Researcher: The target is a chemotaxis phosphatase CheX-like domain-containing protein from Betaproteobacteria.

Target sequence: MATLNETDLKLFVDSIRTYLKVTTRQEPQITSAFLGTEDLEGFEFNGIVTFSGSHNGHVVVSMPARLVREILLLQHETDLRDSNLLDAVGEIANTLAGNARKSLGSELDISVPVKVQGLNGIKARVRKHPYVITLRWNHYEAMVCVDMDRRH

Starting minibinder: SELAIRIYERTVVFPESVLELGVKDPESAINQHFDYNLKALKGESRKLLDELRKQVIYMVKNGFSFEEIKKVIEEYFKEIIAQ

The predicted pose of the binder on its target:
Amino acid sequence: MATLNETDLKLFVDSIRTYLKVTTRQEPQITSAFLGTEDLEGFEFNGIVTFSGSHNGHVVVSMPARLVREILLLQHETDLRDSNLLDAVGEIANTLAGNARKSLGSELDISVPVKVQGLNGIKARVRKHPYVITLRWNHYEAMVCVDMDRRH
Amino acid sequence: SELAIRIYERTVVFPESVLELGVKDPESAINQHFDYNLKALKGESRKLLDELRKQVIYMVKNGFSFEEIKKVIEEYFKEIIAQ
């Protein structure tokens, strides 16, 4: 069974860095990238895209409300209702997943984003160890979690 | 038929993600996944997928294992693909 490797992790790091740089004109600082071994609490706004086909798994983009609001304001959005904040994190997750499909090949299928307000925790399991990317953007912290295995 | 197979593969993987992530409101997450895929189907296939949606919600809320949920999904998709 093949698991996510360092090259694939870098793909997601580069994707979130580029997304924020392009959309806000302000590059984030990637503060860590590590193998999750404990339950981690997500932030309030979460976008989840699942992978199927050549790989099974998911990517999660997790952001606090203030970060998402600042992104939207920089994009000249005036609708800051929670539903639009959820849509925004969903779109970010979809962009990261789309970039992964572009790099990993057309047999990677991605779901529509599922948007969740609040997570109890992102659980690390002995069988599955998500990679956790932490970042700081304009004094806010955010997280991208990736769990992805090649299907055989 | 190719569409139905693609929806099957998505639907098998999705509940595992819900269970792993400890999603606070699994019904909402499941509805979002199914609502998109329901729009892609018509007639009896759509009706069967909507019945599956309700079954998956029930099973997740009542603590069924992923393997039990997967078996139910497989049974429904045998019928959906046969349409």

Modeller: All structures here are predicted, and the effect of each change is inferred from those predictions rather than measured.

Researcher: What does Glu20Asp/Gly22Ala do to the starting binder?

Modeller: Computed binding goes down sharply, and the mutant cannot be placed reliably. In the starting design, our reference, Glu20 on helix 1 forms a salt bridge with target Lys128 while lying near the like-charged Asp147. Gly22, in the following loop, grazes target Asn120 and Gly121. The shorter aspartate may miss the lysine, or alanine may restrict the loop.

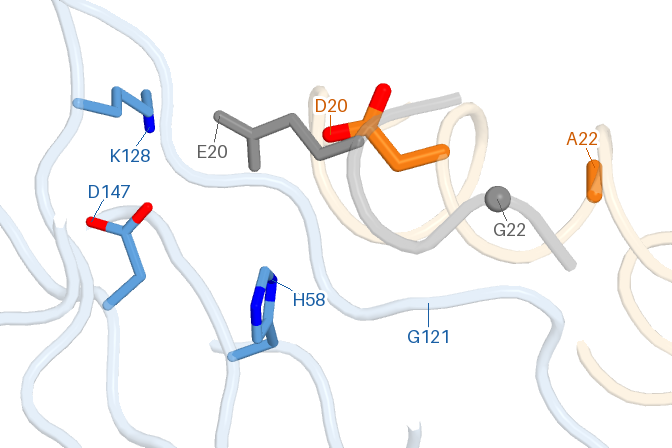
Glu20Asp/Gly22Ala overlaid on the reference pose near target Lys128, Asp147 and Gly121, with old side chains gray, new ones orange and target residues blue. The close-ups each come from a single predicted structure, whose polar contacts are dashed; only those that persist from model to model count as bonds in the text.

Researcher: And Glu9Lys/Gln32Val in the binder?

Modeller: It is predicted to bind far more weakly, with no dependable pose. Glu9 on helix 1 pairs with target Arg151, which a lysine would repel. Gln32 on helix 2 rests against target Val114 and Lys115 and hydrogen-bonds to the latter's backbone, something valine's side chain cannot do. Either loss could matter.

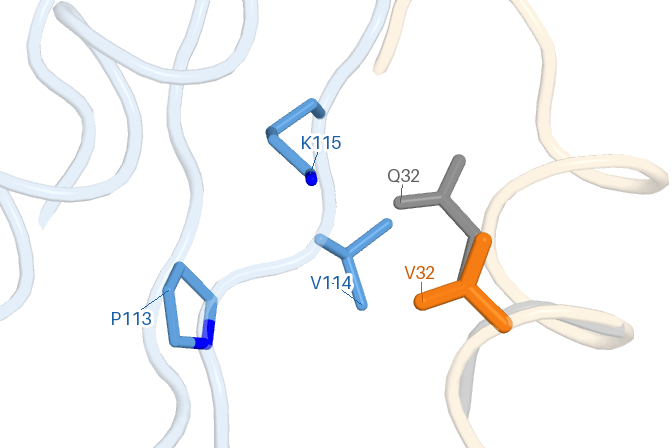
Gln32Val overlaid on the reference pose beside target Pro113, Val114 and Lys115.

Researcher: What about Leu21Phe/Lys24Gly?

Modeller: Computed binding drops steeply and the docking becomes uncertain. Binder Leu21, at the end of helix 1, nestles among target Ile48, His58, Val60 and Ile122, while loop residue Lys24 only brushes target Gly118 and Asn120. An aromatic ring may fit that largely hydrophobic patch poorly, and glycine could loosen the loop.

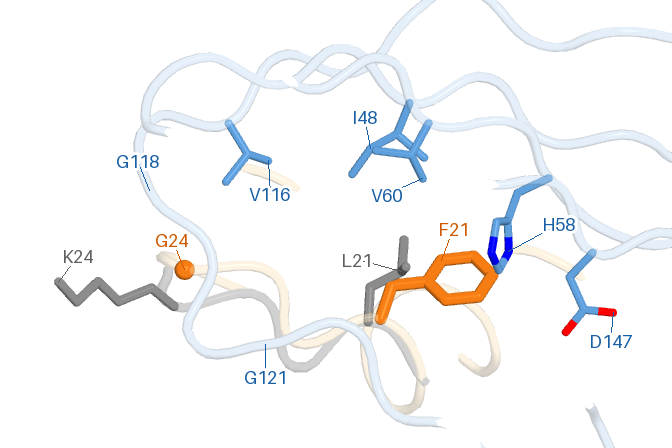
Leu21Phe/Lys24Gly overlaid on the reference pose near target Ile48, His58, Val60 and Gly118.

Researcher: How does Gly22Glu/Ser28Asn fare?

Modeller: Computed binding goes up, and this mutant becomes the reference. Where glycine hardly reached the target, Glu22 lies against target Lys123 and forms salt bridges with it and Arg125. On helix 2, Ser28 had no lasting contact, and Asn28 just skims target Lys115. Binder Val13 also picks up target Thr50. An acid facing a basic loop is the likeliest explanation, though the changes came together.

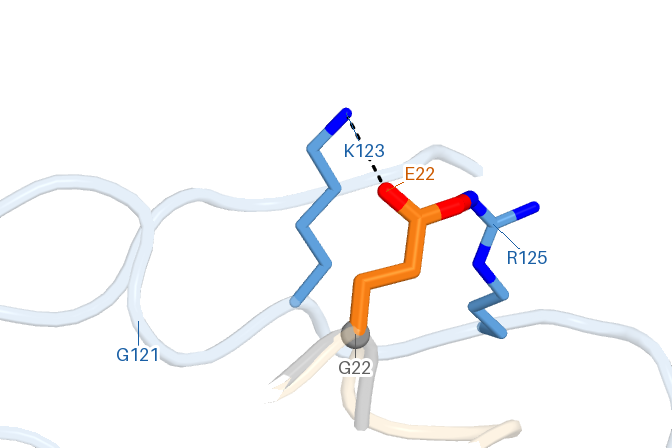
Gly22Glu beside target Gly121, Lys123 and Arg125.

Researcher: On that reference, what does Glu9Asp/Glu51Lys do?

Modeller: The mutant is predicted to bind much more weakly, and no clear arrangement emerges. Aspartate keeps the charge that paired binder Glu9 with target Arg151, but has less reach. Glu51, on binder helix 3, had no regular contact with the target, so any effect of reversing its charge is presumably indirect.

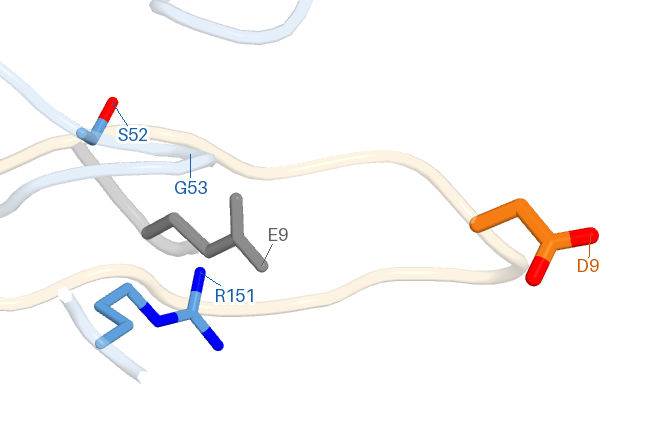
Glu9Asp overlaid on the reference pose near target Ser52, Gly53 and Arg151.

Researcher: And Glu16Ala/Tyr36Arg?

Modeller: Computed binding falls a long way, leaving the pose unresolved. In this reference, Glu16 on helix 1 only grazes target Arg127, while Tyr36 on helix 2 leans on target Val112. Arginine is probably a poor cover for that nonpolar side chain, and alanine removes an acid from beside a basic region.

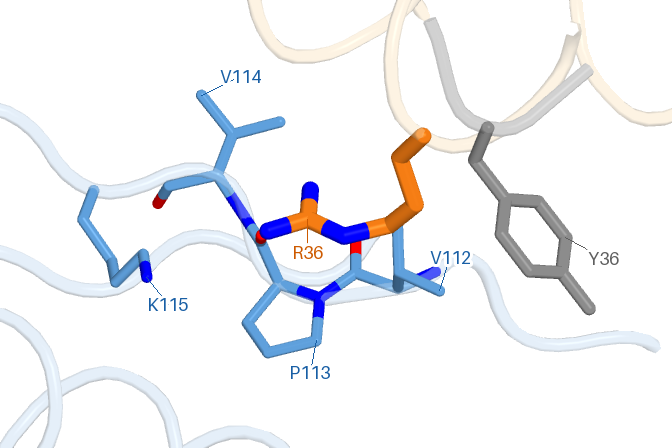
Tyr36Arg overlaid on the reference pose by target Val112, Pro113, Val114 and Lys115.

Researcher: What happens with Leu21Val/Tyr36Ala?

Modeller: It is predicted to bind far more weakly, without a trustworthy placement. Both binder side chains shrink. Valine may not reach across target Ile48, His58, Val60 and Ile122 as leucine does, and alanine lacks the ring that covered target Val112. Less buried hydrophobic surface is a plausible cause.

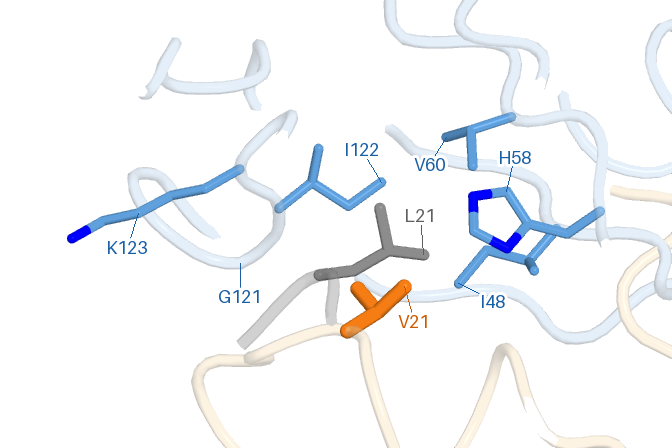
Leu21Val overlaid on the reference pose among target Ile48, His58, Val60 and Ile122.

Researcher: And Leu21Met/Tyr36Lys at the same positions?

Modeller: Again computed binding goes down heavily, and the binder finds no settled position. Methionine is hydrophobic, but more flexible than the leucine it replaces against target Ile48 and Val60. Lysine puts a charge where tyrosine met target Val112. Every replacement of Tyr36 so far has had a partner change, so its own importance remains an inference.

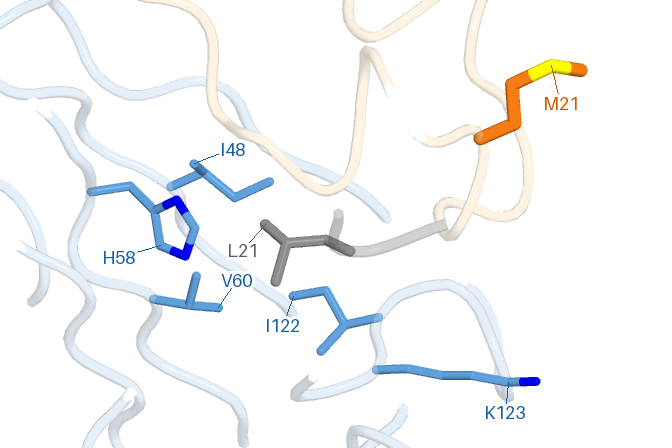
Leu21Met overlaid on the reference pose among target Ile48, His58, Val60 and Ile122.

Researcher: How about Glu16Lys/Glu20Leu?

Modeller: Much weaker binding is predicted, with no reliable docking. Binder Glu16 sat at the edge of target Arg127, and Glu20 lay against target His58, close to Asp147. Leucine would relieve any repulsion from that aspartate, but the mutant removes both acids and adds a positive charge near target Arg125, Arg127 and Lys128, which probably costs more.

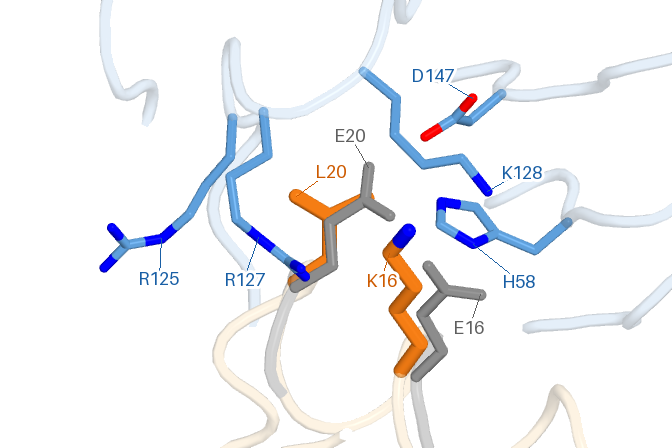
Glu16Lys/Glu20Leu overlaid on the reference pose near target His58, Arg125, Arg127, Lys128 and Asp147.

Researcher: What does Glu9Tyr/Glu22Lys give?

Modeller: Computed binding goes down markedly, and the complex is too uncertain to read. Tyrosine cannot replace the salt bridge from binder Glu9 to target Arg151. Lys22 would face target Lys123 and Arg125, likely turning the glutamate's attraction into repulsion.

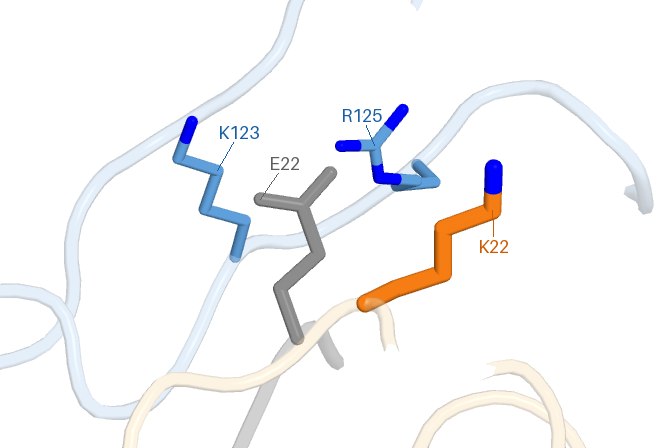
Glu22Lys overlaid on the reference pose beside target Lys123 and Arg125.

Researcher: And Pro15Val/Gln55Glu?

Modeller: This mutant is predicted to bind more tightly and becomes the reference, keeping Glu22 and Asn28. Neither position 15 on helix 1 nor position 55 on helix 3 touches the target consistently, before or after. Binder Val13 and Phe14 actually lose contact with target Thr50, and Glu20 with target His58, so the contacts don't explain the gain. Removing a proline may steady the binding helix, but that is conjecture.

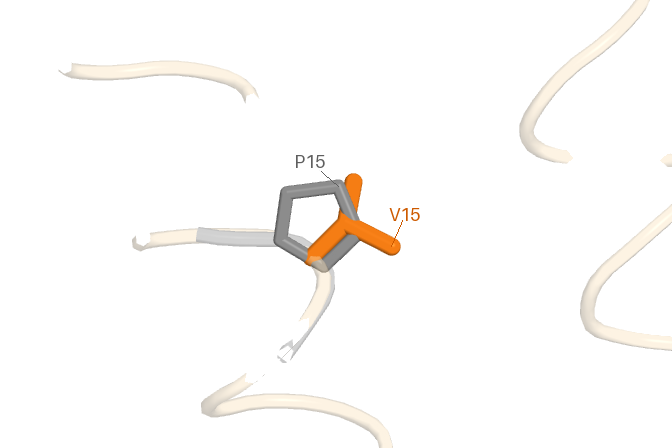
Pro15Val, with no target residue close enough to draw.

Researcher: From there, what about Glu9Ser/Leu21Phe?

Modeller: Computed binding goes down a great deal. Ser9 gives up the salt bridge to target Arg151 and merely brushes target Ser52. Phe21 keeps leucine's contacts with target Ile48, His58 and Val60 and adds Ile122, but loses the backbone hydrogen bond this reference makes to target Gly121. Binder Ser17 stops resting on target His58, while Glu20 gains a backbone bond to target Lys123. The ring can be accommodated, but perhaps only by shifting its neighbours.

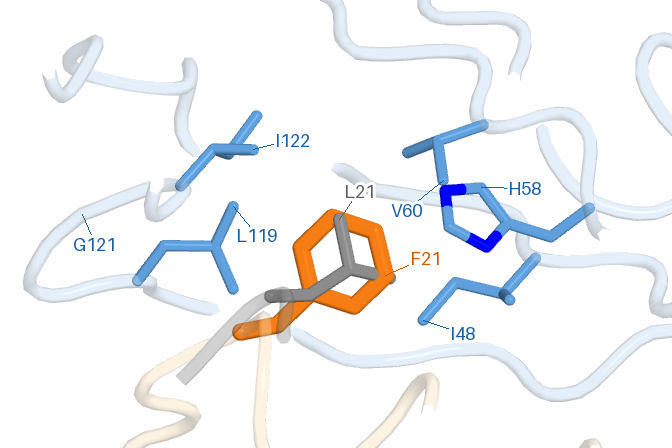
Leu21Phe among target Ile48, His58, Val60, Gly121 and Ile122.

Researcher: And Glu9Asp/Ser17Thr?

Modeller: Computed binding stays about level, so the reference stands. Asp9 keeps the salt bridge to target Arg151, so its shorter reach is tolerable here, which casts doubt on it as the cause of the drop with Glu9Asp/Glu51Lys. On helix 1, Thr17 loses serine's hydrogen bond to target His58 but sits against both His58 and Thr50. Nearby gains and losses seem to cancel, with binder Val13 regaining target Thr50 and Leu21 leaving His58.

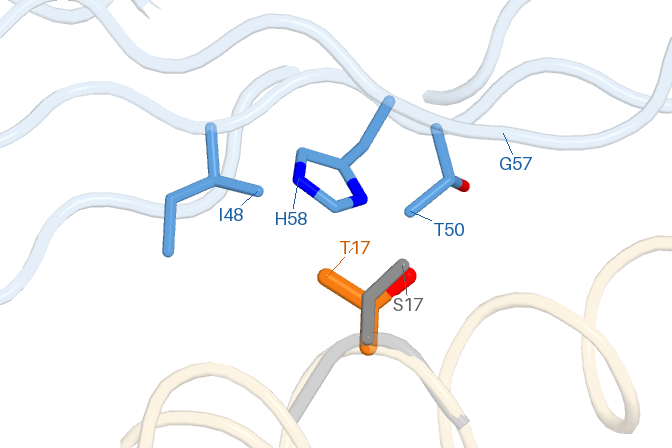
Ser17Thr near target Ile48, Thr50, Gly57 and His58.

Researcher: What does Ile5Glu/Ile81Met do?

Modeller: Predicted binding is essentially unchanged, and neither change is kept. Binder positions 5, on helix 1, and 81, on helix 4, make no persistent target contact with either the old or the new side chains, which fits their having little effect.

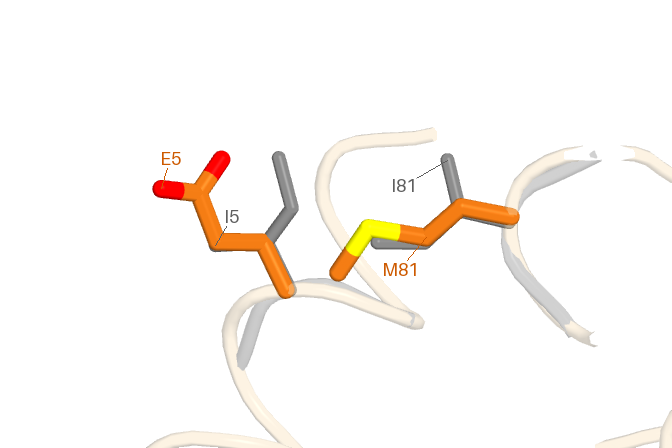
Ile5Glu/Ile81Met, with no target residue near enough to show.

Researcher: How does Leu21Ile/Ala29Ile compare?

Modeller: It is predicted to bind more weakly. Ile21 still meets target Ile48, His58 and Val60 and adds Leu119, but its backbone bond to target Gly121 goes, with binder Glu22 forming one instead. On helix 2, Ile29 presses against target Val114 and Val116, which alanine only skimmed. Binder Glu20 gains a backbone bond to target Lys123, while Glu16 loses its salt bridge to target Lys128. The extra packing may come at the price of a less favorable fit.

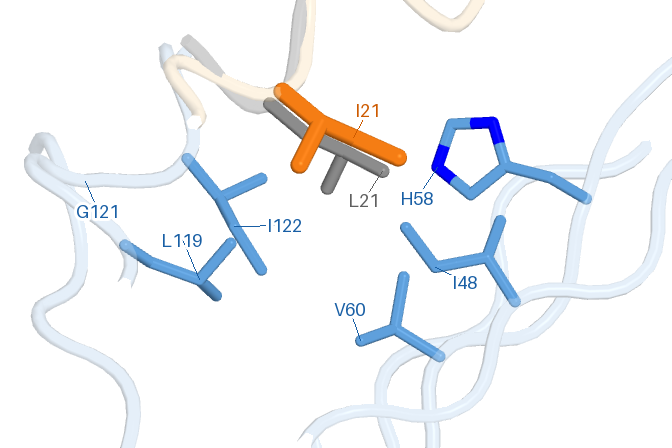
Leu21Ile among target Ile48, His58, Val60, Leu119 and Gly121.

Researcher: And Arg10Met/Glu22Lys?

Modeller: Computed binding plunges, and the binder adopts a different pose. Arg10 on helix 1 formed a salt bridge with target Asp109, whereas Met10 lands on target Ala33, Phe34, Leu35 and Tyr131. Glu22 paired with target Lys123 and made a backbone bond to target Asn120, but Lys22 holds on to nothing. Losing charge pairs at both ends of the helix may be what dislodges it.

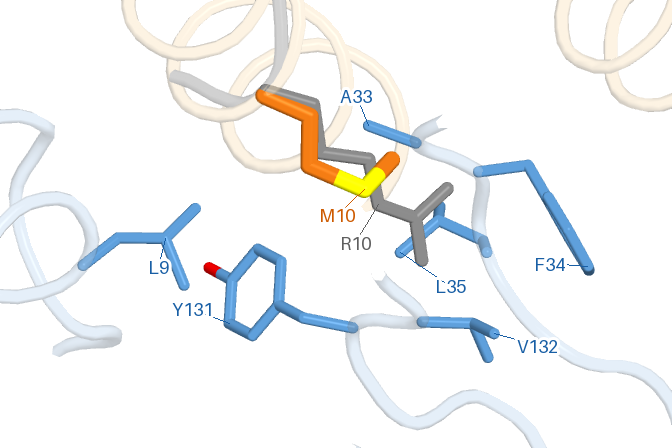
Arg10Met, with the old binder overlaid on the new pose, near target Ala33, Phe34, Leu35 and Tyr131.

Researcher: What about Glu22Asn/Phe66Tyr?

Modeller: Computed binding holds roughly steady, and the reference stays. Asn22 loses the salt bridge to target Lys123, but keeps the backbone bond to target Asn120, rests against that residue and adds a side-chain hydrogen bond to its backbone. Binder Glu20 and Leu21 regain target His58 and Ile122, respectively. Position 66, on helix 4, stays clear of the target. A neutral hydrogen-bonding residue can apparently stand in for the acid at 22.

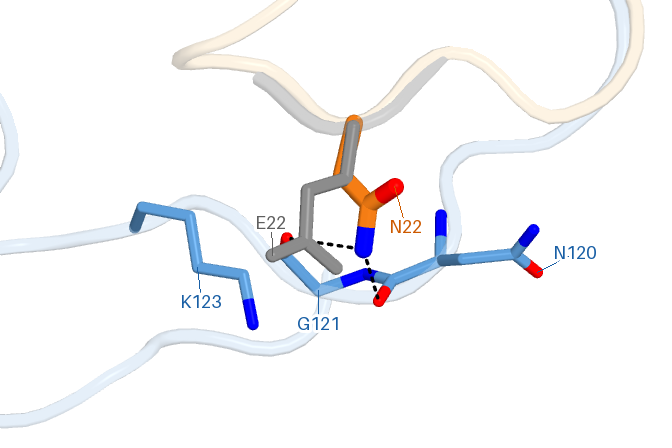
Glu22Asn beside target Asn120, Gly121 and Lys123.

Researcher: Which design comes out best overall?

Modeller: The one carrying Pro15Val/Gly22Glu/Ser28Asn/Gln55Glu. It has a confidently modelled interface and is predicted to bind far more tightly than the start.

Its sequence: SELAIRIYERTVVFVESVLELEVKDPENAINQHFDYNLKALKGESRKLLDELRKEVIYMVKNGFSFEEIKKVIEEYFKEIIAQ

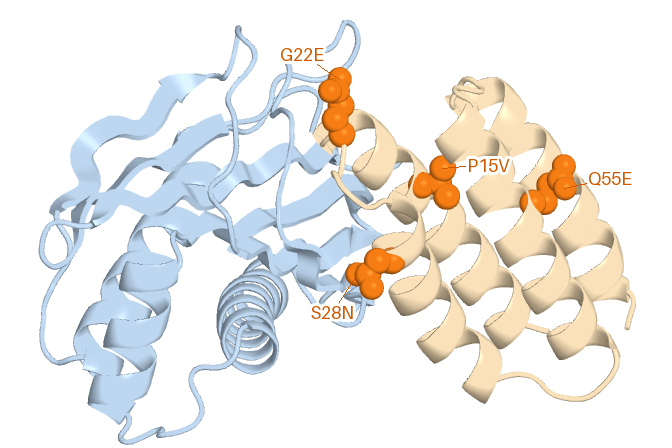
The whole final complex, with the target pale blue, the binder pale orange and side chains that differ from the start as orange spheres.

Researcher: So what does this target want from a binder?

Modeller: The predictions favor a hydrophobic centre flanked by matched charges. Binder Leu21 sits on target Ile48, His58 and Val60, with a small hydroxyl-bearing residue at 17 beside His58. Binder Phe14, Val23 and Tyr36 cover target Val114, Val116 and Val112, respectively, and Gln32 hydrogen-bonds to the backbone of target Lys115.

Around these, they favor an acid at binder position 9 for target Arg151, arginine at 10 for Asp109, and glutamates at 16 and 20 near Arg125, Arg127 and Lys128. Position 22 suits glutamate or asparagine, within a stretch whose backbone bonds to target Gly118, Asn120 and Gly121. Valine at 15 and glutamate at 55 are favored as a pair, without direct contact.

The things to avoid are lysine at 9, 16 or 22, and replacing Leu21 or Tyr36, even with a similar hydrophobic residue at 21. Each accompanied weaker computed binding, though always alongside another change.